A minibinder on the helical face of a hemerythrin family protein

The surface covered by the binder was a broad helical face of a hemerythrin family protein from Candidatus Kuenenbacteria bacterium, where aliphatic and aromatic side chains lay among charged ones. The binder, 72 residues long, met this face chiefly with its first and third helices. No laboratory measurement was made; the structures were computed, and each effect was judged from the modelled interface.

Target sequence: MPISWSDDWSVNVKEIDAQHQTFLKILASIAELLYRPERAEELDDLMRQLESYMLYHFATEERYFDEFDYELAEEHKAEHRDLAAQVLKYKTRYKSEGDSILPEVIDFLEDWLVDHLATQDKKYTRCFNEHGLF

Starting binder sequence: QEISPKEFFKENFPEMKDVAIDRLKDEAKKNSPEFQEMVEKALKEFEENDDDDEEAFKALLYLLLFGGQDSQ

Here is the predicted structure of the unmutated complex.
């Protein structure tokens, strides 16, 4: 089943919640296209957009971590780098193996994102809100 | 109706670009001369290859994520 947004994942910051929801929508779109193999060009397009959006989203969060001197910034940034490194490995495999790896990639990204939203992202809500970001 | 990721990227790319460039310049100031040189080269190449190059933009973002850290 495609993953969908849960209000339990809100970090009480409008910009960030919207980005999390967009990230989830991109993942869901890719997951739906996996059942339509004749749409390979559209699938490749969405995978590129997923990567771009992931990087943009991490840069947004990390800008606020630096601006607000978030106490757990380094731990959180390390988690972002770990995912980015794994995405680069998947890109290499995608070039040689093609669409066959995408169910593995999507399952990994969905699991990672849900865990990240429910744990690491929840930790910065107080810091961001105390600095006036809602 | 669902917002297409392609439409979102297109509509937000100018702001995303400006944020990434500003962040890279700030991170370069905090880092070694070698990293500063890498950032200057990457920004020059990005500007010379037309600002709409999605692959060049992603390279800048990866540099931002990894470039401010000691090697693993």
């Amino acid at each position: 089943m495609p993953i969908s947004w849960s209000d339990d994942w809100s970090v009480n910051v409008k910009e960030i919640d919207a980005q999390h929801q967009t990230f989830l929508k991109i993942l869901a779109s890719i997951a739906e296209l996996l059942y339509r193999p004749e749409r390979a060009e559209e699938l490749d397009d969405l995978m590129r957009q997923l990567e771009s959006y992931m990087l943009y989203h991490f840069a947004t969060e990390e800008r606020y971590f630096d601006e607000f001197d978030y106490e757990l910034a380094e731990e959180h940034k390390a988690e972002h780098r770990d995912l980015a490194a794994q995405v680069l490995k998947y890109k290499t495999r995608y070039k040689s193996e093609g669409d066959s790896i995408l169910p593995e990639v999507i399952d990994f990204l969905e699991d990672w994102l849900v865990d990240h939203l429910a744990t690491q992202d929840k930790k910065y809500t107080r810091c961001f809100n105390e600095h006036g970001l809602f | 109706q669902e917002i297409s990721p392609k439409e979102f990227f297109k509509e937000n790319f100018p702001e995303m670009k400006d944020v990434a460039i500003d962040r890279l310049k700030d991170e370069a100031k905090k880092n070694s001369p070698e990293f500063q040189e890498m950032v200057e080269k990457a920004l020059k190449e990005f500007e010379e290859n037309d600002d709409d190059d999605e692959e060049a933009f992603k390279a800048l973002l990866y540099l931002l994520l990894f470039g401010g850290q000691d090697s693993q």

All mutations were in the binder. Each design was made from the current lead, initially the starting binder, and compared with it. Mutations were carried forward only when a design became the new lead.

The first design, I3L, exchanged one aliphatic residue for another in a loop that had no lasting contact with the target. Predicted affinity was essentially unchanged. L3 also stayed clear of the target, which probably explained the indifference, although binder F8 picked up a contact with target T22.

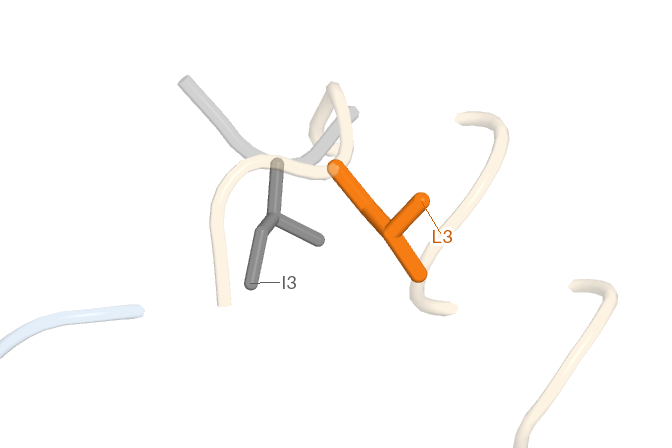
The I3L site, with no target residue near enough to draw; close-ups show old side chains in gray, new ones in orange and target residues in blue. These views use one predicted model apiece and draw its polar contacts as dashes; the description keeps to bonds found in a majority of the models.

Y62F+Q72E paired an interface mutation with one at the binder's free tail. Y62, in the third helix, hydrogen-bonded to target E51 and lay against target L55, A84 and L88. The design ranked worse, and its position on the target became uncertain. Phenylalanine keeps the ring but lacks the hydroxyl, so the lost bond to E51 was a plausible cause, though the added charge at the tail could not be excluded.

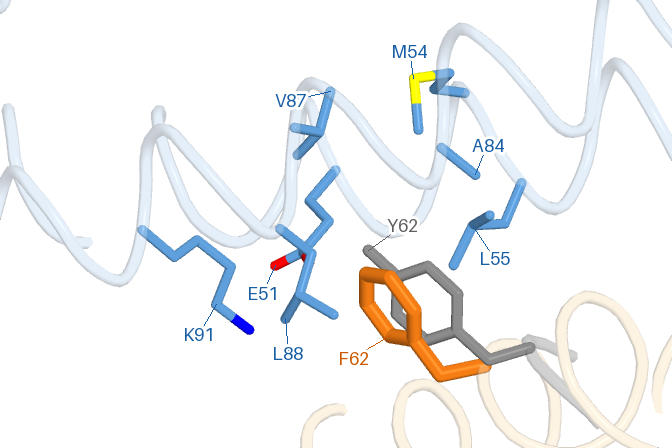
Y62F among target E51, L55, A84, L88 and their neighbors.

In Y62F+L65Q+F66L, the same tyrosine changed along with L65, which touched target F58, and F66, which covered target R81, A84 and A85. This combination was predicted to impair binding and gave no reliable model of the complex. It removed a hydroxyl, made a nonpolar contact polar and replaced a ring with a smaller group; any of these might have mattered.

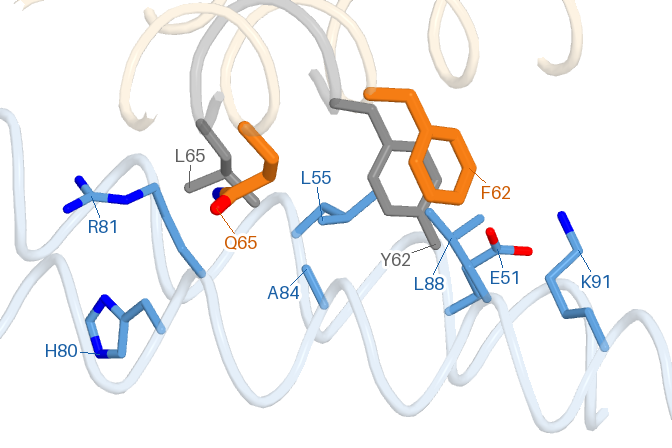
Y62F and L65Q with target E51, L55, R81, A84 and nearby residues.

Y62M, made alone, put a flexible chain in place of the ring that reached target E51 and L55. Predicted affinity fell, and the binder had no well-defined placement. Methionine is hydrophobic but offers neither a flat face nor a hydrogen-bond donor, so the site appeared to need more than nonpolar bulk.

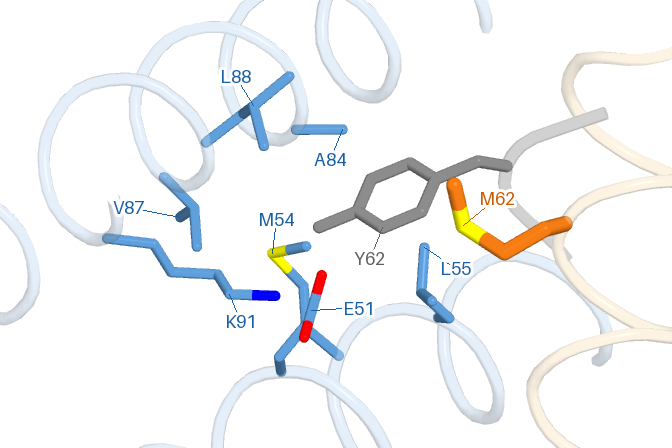
Y62M beside target E51, L55, A84 and L88.

E27P+L61F+L65V altered both contacting helices. Binder E27 sat near the like charge of target D66, while L61 and L65 rested on target L55 and F58, respectively. The mutations were expected to reduce affinity, and no dependable arrangement emerged. Proline may have disrupted the first helix, or the resized side chains may have fitted poorly; the effects could not be separated.

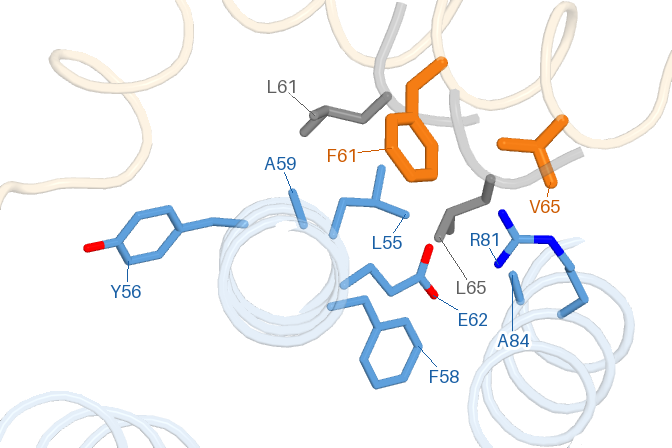
L65V and L61F facing target L55, Y56, F58 and A59.

L65F enlarged the leucine that met target F58. The design ranked about level with the current lead. F65 kept that contact, reached target A59 and R81, and formed a backbone hydrogen bond to R81, while binder K58 lost touch with target L55. There was evidently room for a ring, but the extra contacts brought no net predicted gain.

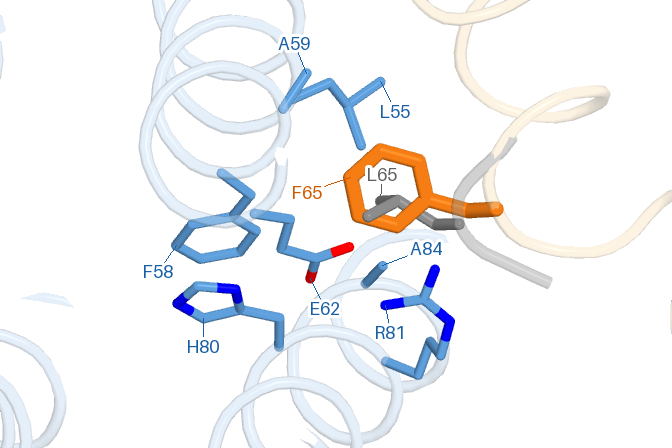
L65F with target F58, A59, R81 and surrounding residues.

E2Q neutralized a residue in the opening loop that had no regular partner on the target. No appreciable change in affinity was predicted. Q2 only grazed target K25, and small contacts came and went elsewhere, suggesting that this position was peripheral to recognition.

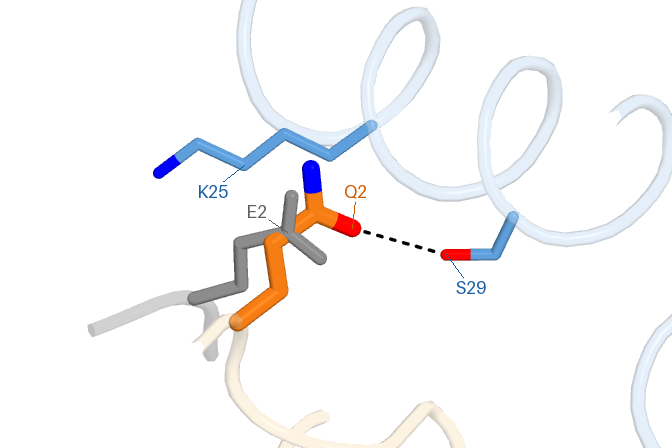
E2Q near target K25 and S29.

With L65N, a short amide replaced the leucine next to target F58. This mutation was predicted to destabilize the complex, and the model could not place the binder with confidence. Since phenylalanine had been tolerated, the likely difficulty was putting a small polar group against a nonpolar patch.

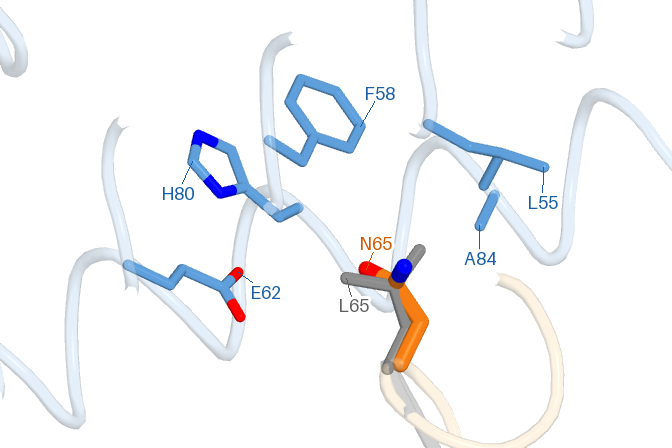
L65N near target L55, F58, E62 and A84.

R23K+E54R changed two charged anchors. Binder R23, in the first helix, formed a salt bridge with target D66, hydrogen-bonded to the backbone of target A59 and leaned on target E62 and R63. Binder E54 paired with target R48 and hydrogen-bonded to target S52. Predicted affinity dropped, leaving the binding geometry unresolved. Lysine cannot reproduce all of arginine's hydrogen bonds, and R54 would have faced another positive charge, so either mutation could have been responsible.

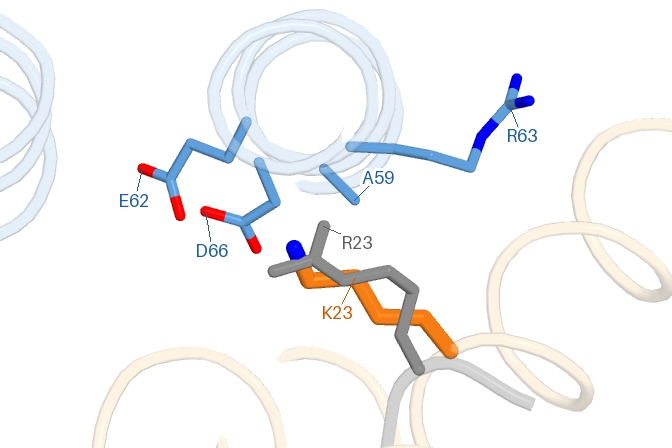
R23K with target A59, E62, R63 and D66.

E2R+L64F+L65F reversed the charge in the opening loop and added adjacent rings to the third helix, where L64 had brushed target A59 and L65 had met target F58. The design ranked worse and yielded no trustworthy docking arrangement. L65F alone had been neutral, which pointed toward the other mutations or toward crowding between the two phenylalanines.

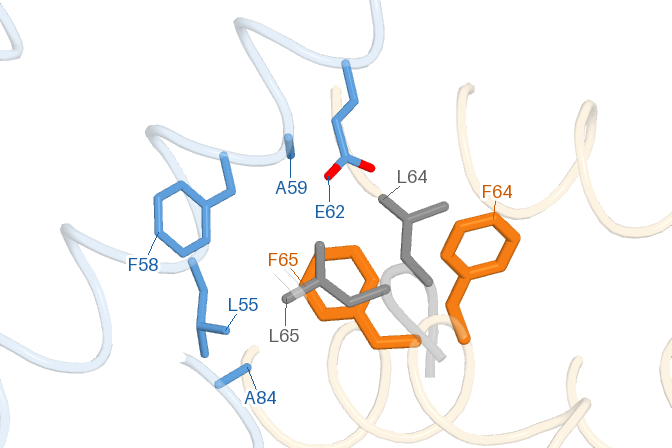
L65F and L64F, laid onto the earlier design's pose, beside target L55, F58 and A59.

P5L+F8H+E27K lay entirely in the first helix. P5 touched target I26 and Q49, F8 touched target Y53, and E27 was close to target D66. Predicted affinity held roughly steady, although the binder shifted. L5 retained I26, whereas H8 and K27 found no consistent partners. Relief of charge repulsion might have offset lost packing, or neither might have mattered much. The starting binder remained the current lead.

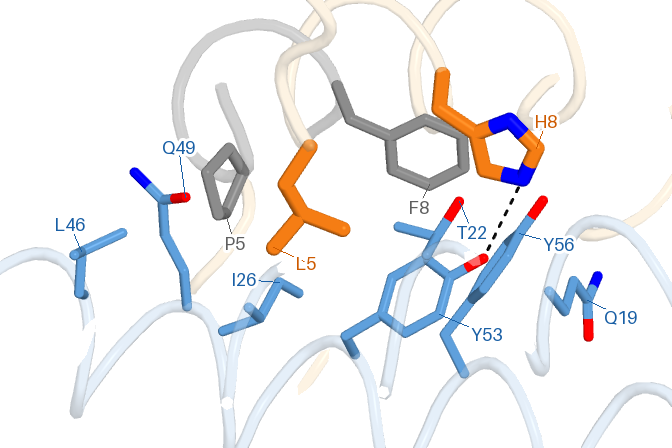
P5L and F8H with target T22, I26, Q49, Y53 and their neighbors.

F8L+V19F removed one ring from the first helix and introduced another farther along. F8 had rested on target Y53, while V19 scarcely reached target R63. The pair was expected to enhance affinity and became the current lead. L8 now touched target T22, and F19 spread across target Y56, A59, T60 and R63. Filling a surface that valine had left open seemed the likelier benefit, but neither mutation was tested alone.

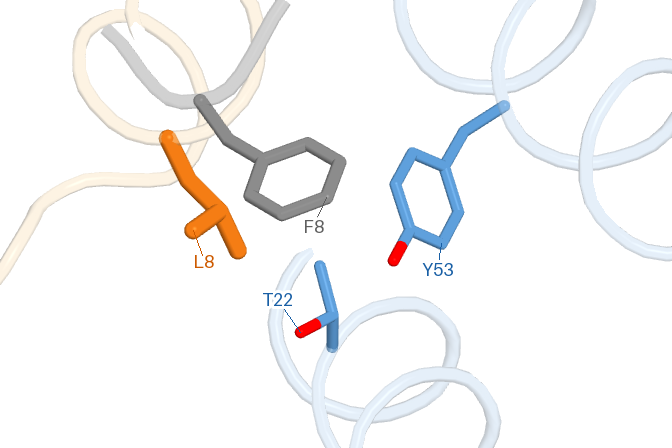
F8L between target T22 and Y53.

P5I+K30G+E55L involved P5, now against target I26 and L46; K30, which had no persistent target contact; and E55, at the fringe of target R48. The design was predicted to impair binding, and its orientation was left in doubt. Glycine may have loosened the first helix, but the contacts did not identify a cause.

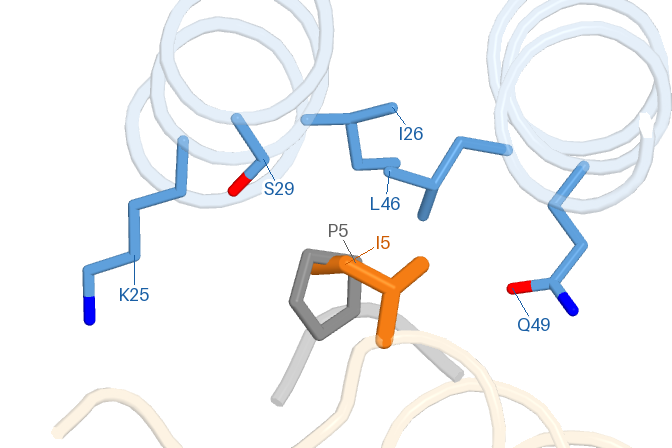
P5I near target I26, S29, L46 and Q49.

F66Y added a hydroxyl to the third-helix ring that lay on target A84 and A85 in the current lead. Predicted affinity rose sharply, and this design took over as lead. Y66 lay against target R81 and A84. Elsewhere, binder P5 reached target S29, F9 reached target Y53 and E54 hydrogen-bonded to target Q49, while L65 lost a backbone hydrogen bond to target R81. A ring with a polar tip may have suited the arginine's surroundings, but Y66 showed no hydrogen bond of its own, and the contacts did not fully explain so large a gain.

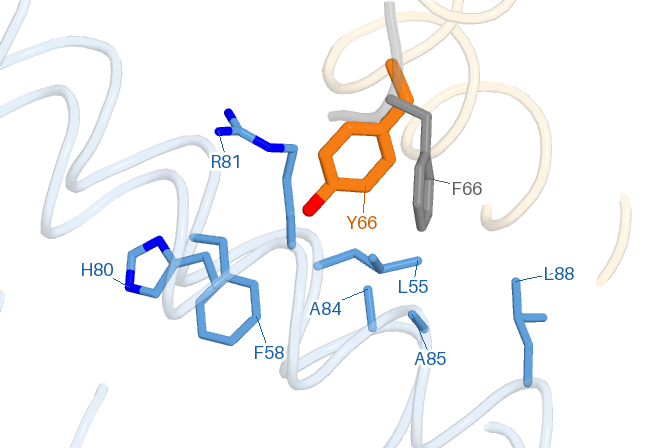
F66Y with target R81, A84, A85 and adjacent residues.

L65I moved the branch point of a side chain that now sat on target L55, F58 and A59. The design ranked far worse. I65 kept F58 and A59 but exchanged L55 for target R81, to which its backbone hydrogen-bonded; binder Y66 also bonded to the backbone of R81. These additions gave no warning of the predicted loss. Isoleucine may have fitted less well in this particular setting, perhaps because it slipped off L55.

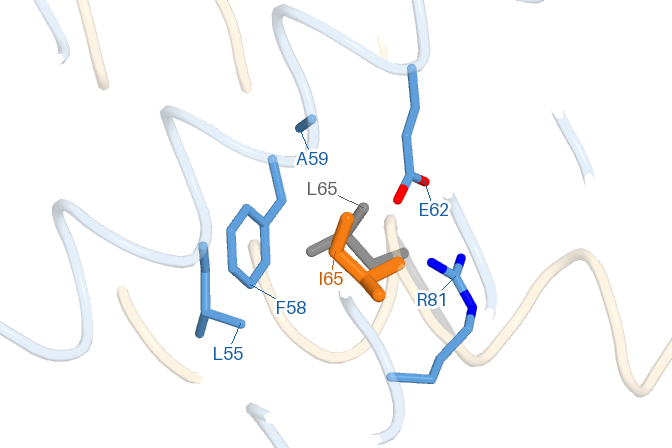
L65I beside target L55, F58, A59, E62 and R81.

K58Y+L65H introduced two polar rings into the third helix. Binder K58 had formed a salt bridge with target E51 while lying near the positive target K91, and L65 had covered target L55, F58 and A59. The mutations were predicted to destabilize the complex. Y58 hydrogen-bonded to E51 and K91 and touched target R48 and L55, but binder Y62 lost its own bond to E51. H65 met L55 and target A84, abandoning F58 and A59. Competition for E51 and a more polar residue at position 65 were both possible explanations.

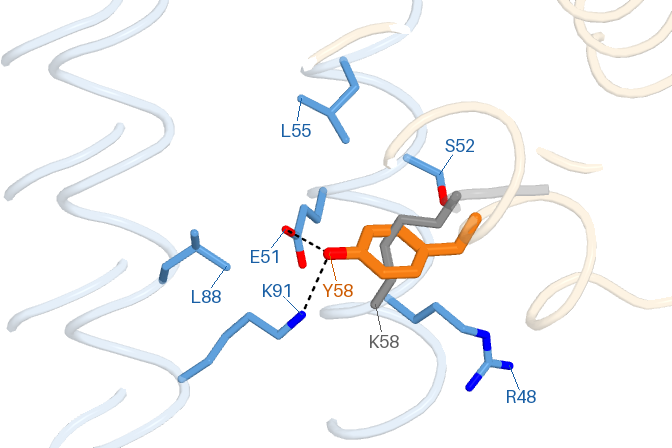
K58Y among target R48, E51, L55 and K91.

N12E+M16I+F19A changed a stripe of the first helix. N12 skimmed target T22, M16 lay on target Y53 and Y56, and F19 covered target Y56, A59, T60 and R63. Predicted affinity fell steeply, with no credible placement of the binder. Alanine could not have covered the surface occupied by F19, which fitted a role for that ring, although the other mutations may have contributed.

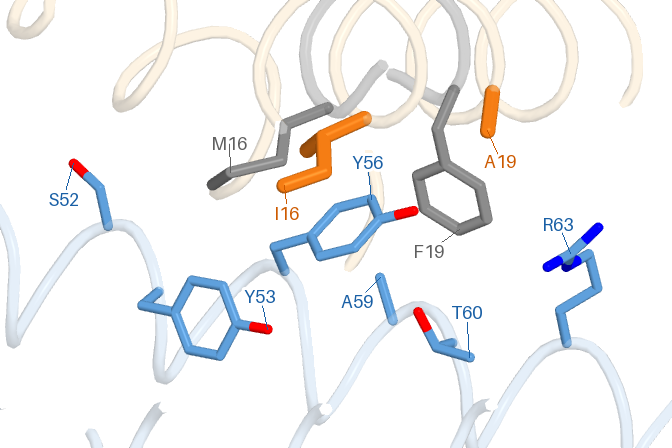
F19A and M16I opposite target Y53, Y56, A59, T60 and R63.

F19Y+E54M added a hydroxyl to the ring on that same target patch and removed the glutamate bonded to target Q49. This design was expected to reduce affinity. Y19 kept Y56 and hydrogen-bonded to the backbone of target A59, but no longer packed against A59, T60 or R63. M54 touched target R48, and binder K6 lost its salt bridge to target D45. The new hydrogen bond may have been poor compensation for broad packing, though the loss of E54 confounded that reading.

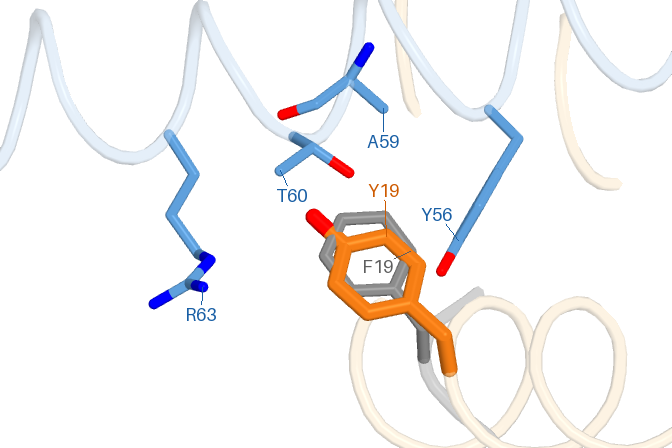
F19Y with target Y56, A59, T60 and R63.

P5A+K58L+L65I changed the proline against target K25, I26 and S29, the lysine between target E51 and K91, and the leucine on target L55, F58 and A59. The combination was predicted to improve binding and became the current lead. A5 retained I26 and made a backbone hydrogen bond to S29. L58 lay on target E51 and S52, giving up the salt bridge but also the repulsion from K91. I65 touched L55, A59 and target R81, with a backbone bond to R81. Because L65I alone had ranked far worse, the accompanying mutations either outweighed its cost or changed its fit; its retention of L55 was consistent with the latter.

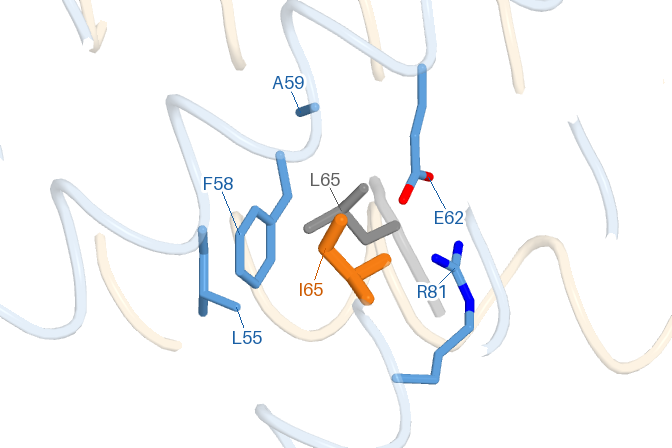
L65I against target L55, F58, A59, E62 and R81.

That design was the best overall. It carried P5A+F8L+V19F+K58L+L65I+Y66 in the form of six mutations, the tyrosine having come from F66Y, and it ranked far better than the starting binder, with a confidently modelled interface.

Final binder sequence: QEISAKELFKENFPEMKDFAIDRLKDEAKKNSPEFQEMVEKALKEFEENDDDDEEAFLALLYLLIYGGQDSQ

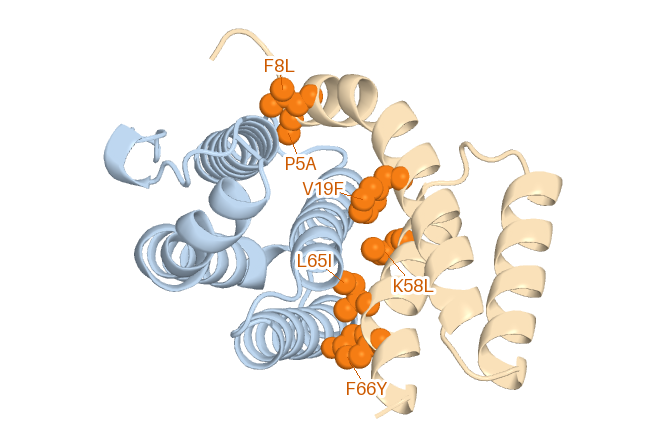
The final complex, with the target in pale blue, the binder in pale orange and side chains that differ from the start as orange spheres.

The predictions favored a binder that spread nonpolar side chains across this face and placed polar groups selectively. On the first helix, that meant M16 over target Y53 and Y56 and a phenylalanine at position 19 over target Y56, A59 and T60, with A5 and L8 near target I26. On the third, it meant L61 on target L55 and Y56, a tyrosine at 62 that both packed and hydrogen-bonded to target E51, and a tyrosine at 66 against target R81, the best-supported single gain. Position 65 favored a sizeable hydrophobic residue whose best shape depended on the rest of the binder. Leucine at 58 suited the final combination, but was never tested alone.

Designs fared worse in the predictions when they replaced Y62 or F19, made position 65 polar, disturbed binder R23 or E54, or put proline or glycine within the first helix, though most of that evidence came from combined mutations. Conservative changes in the opening loop offered little, and additional contacts or hydrogen bonds did not by themselves signal higher predicted affinity.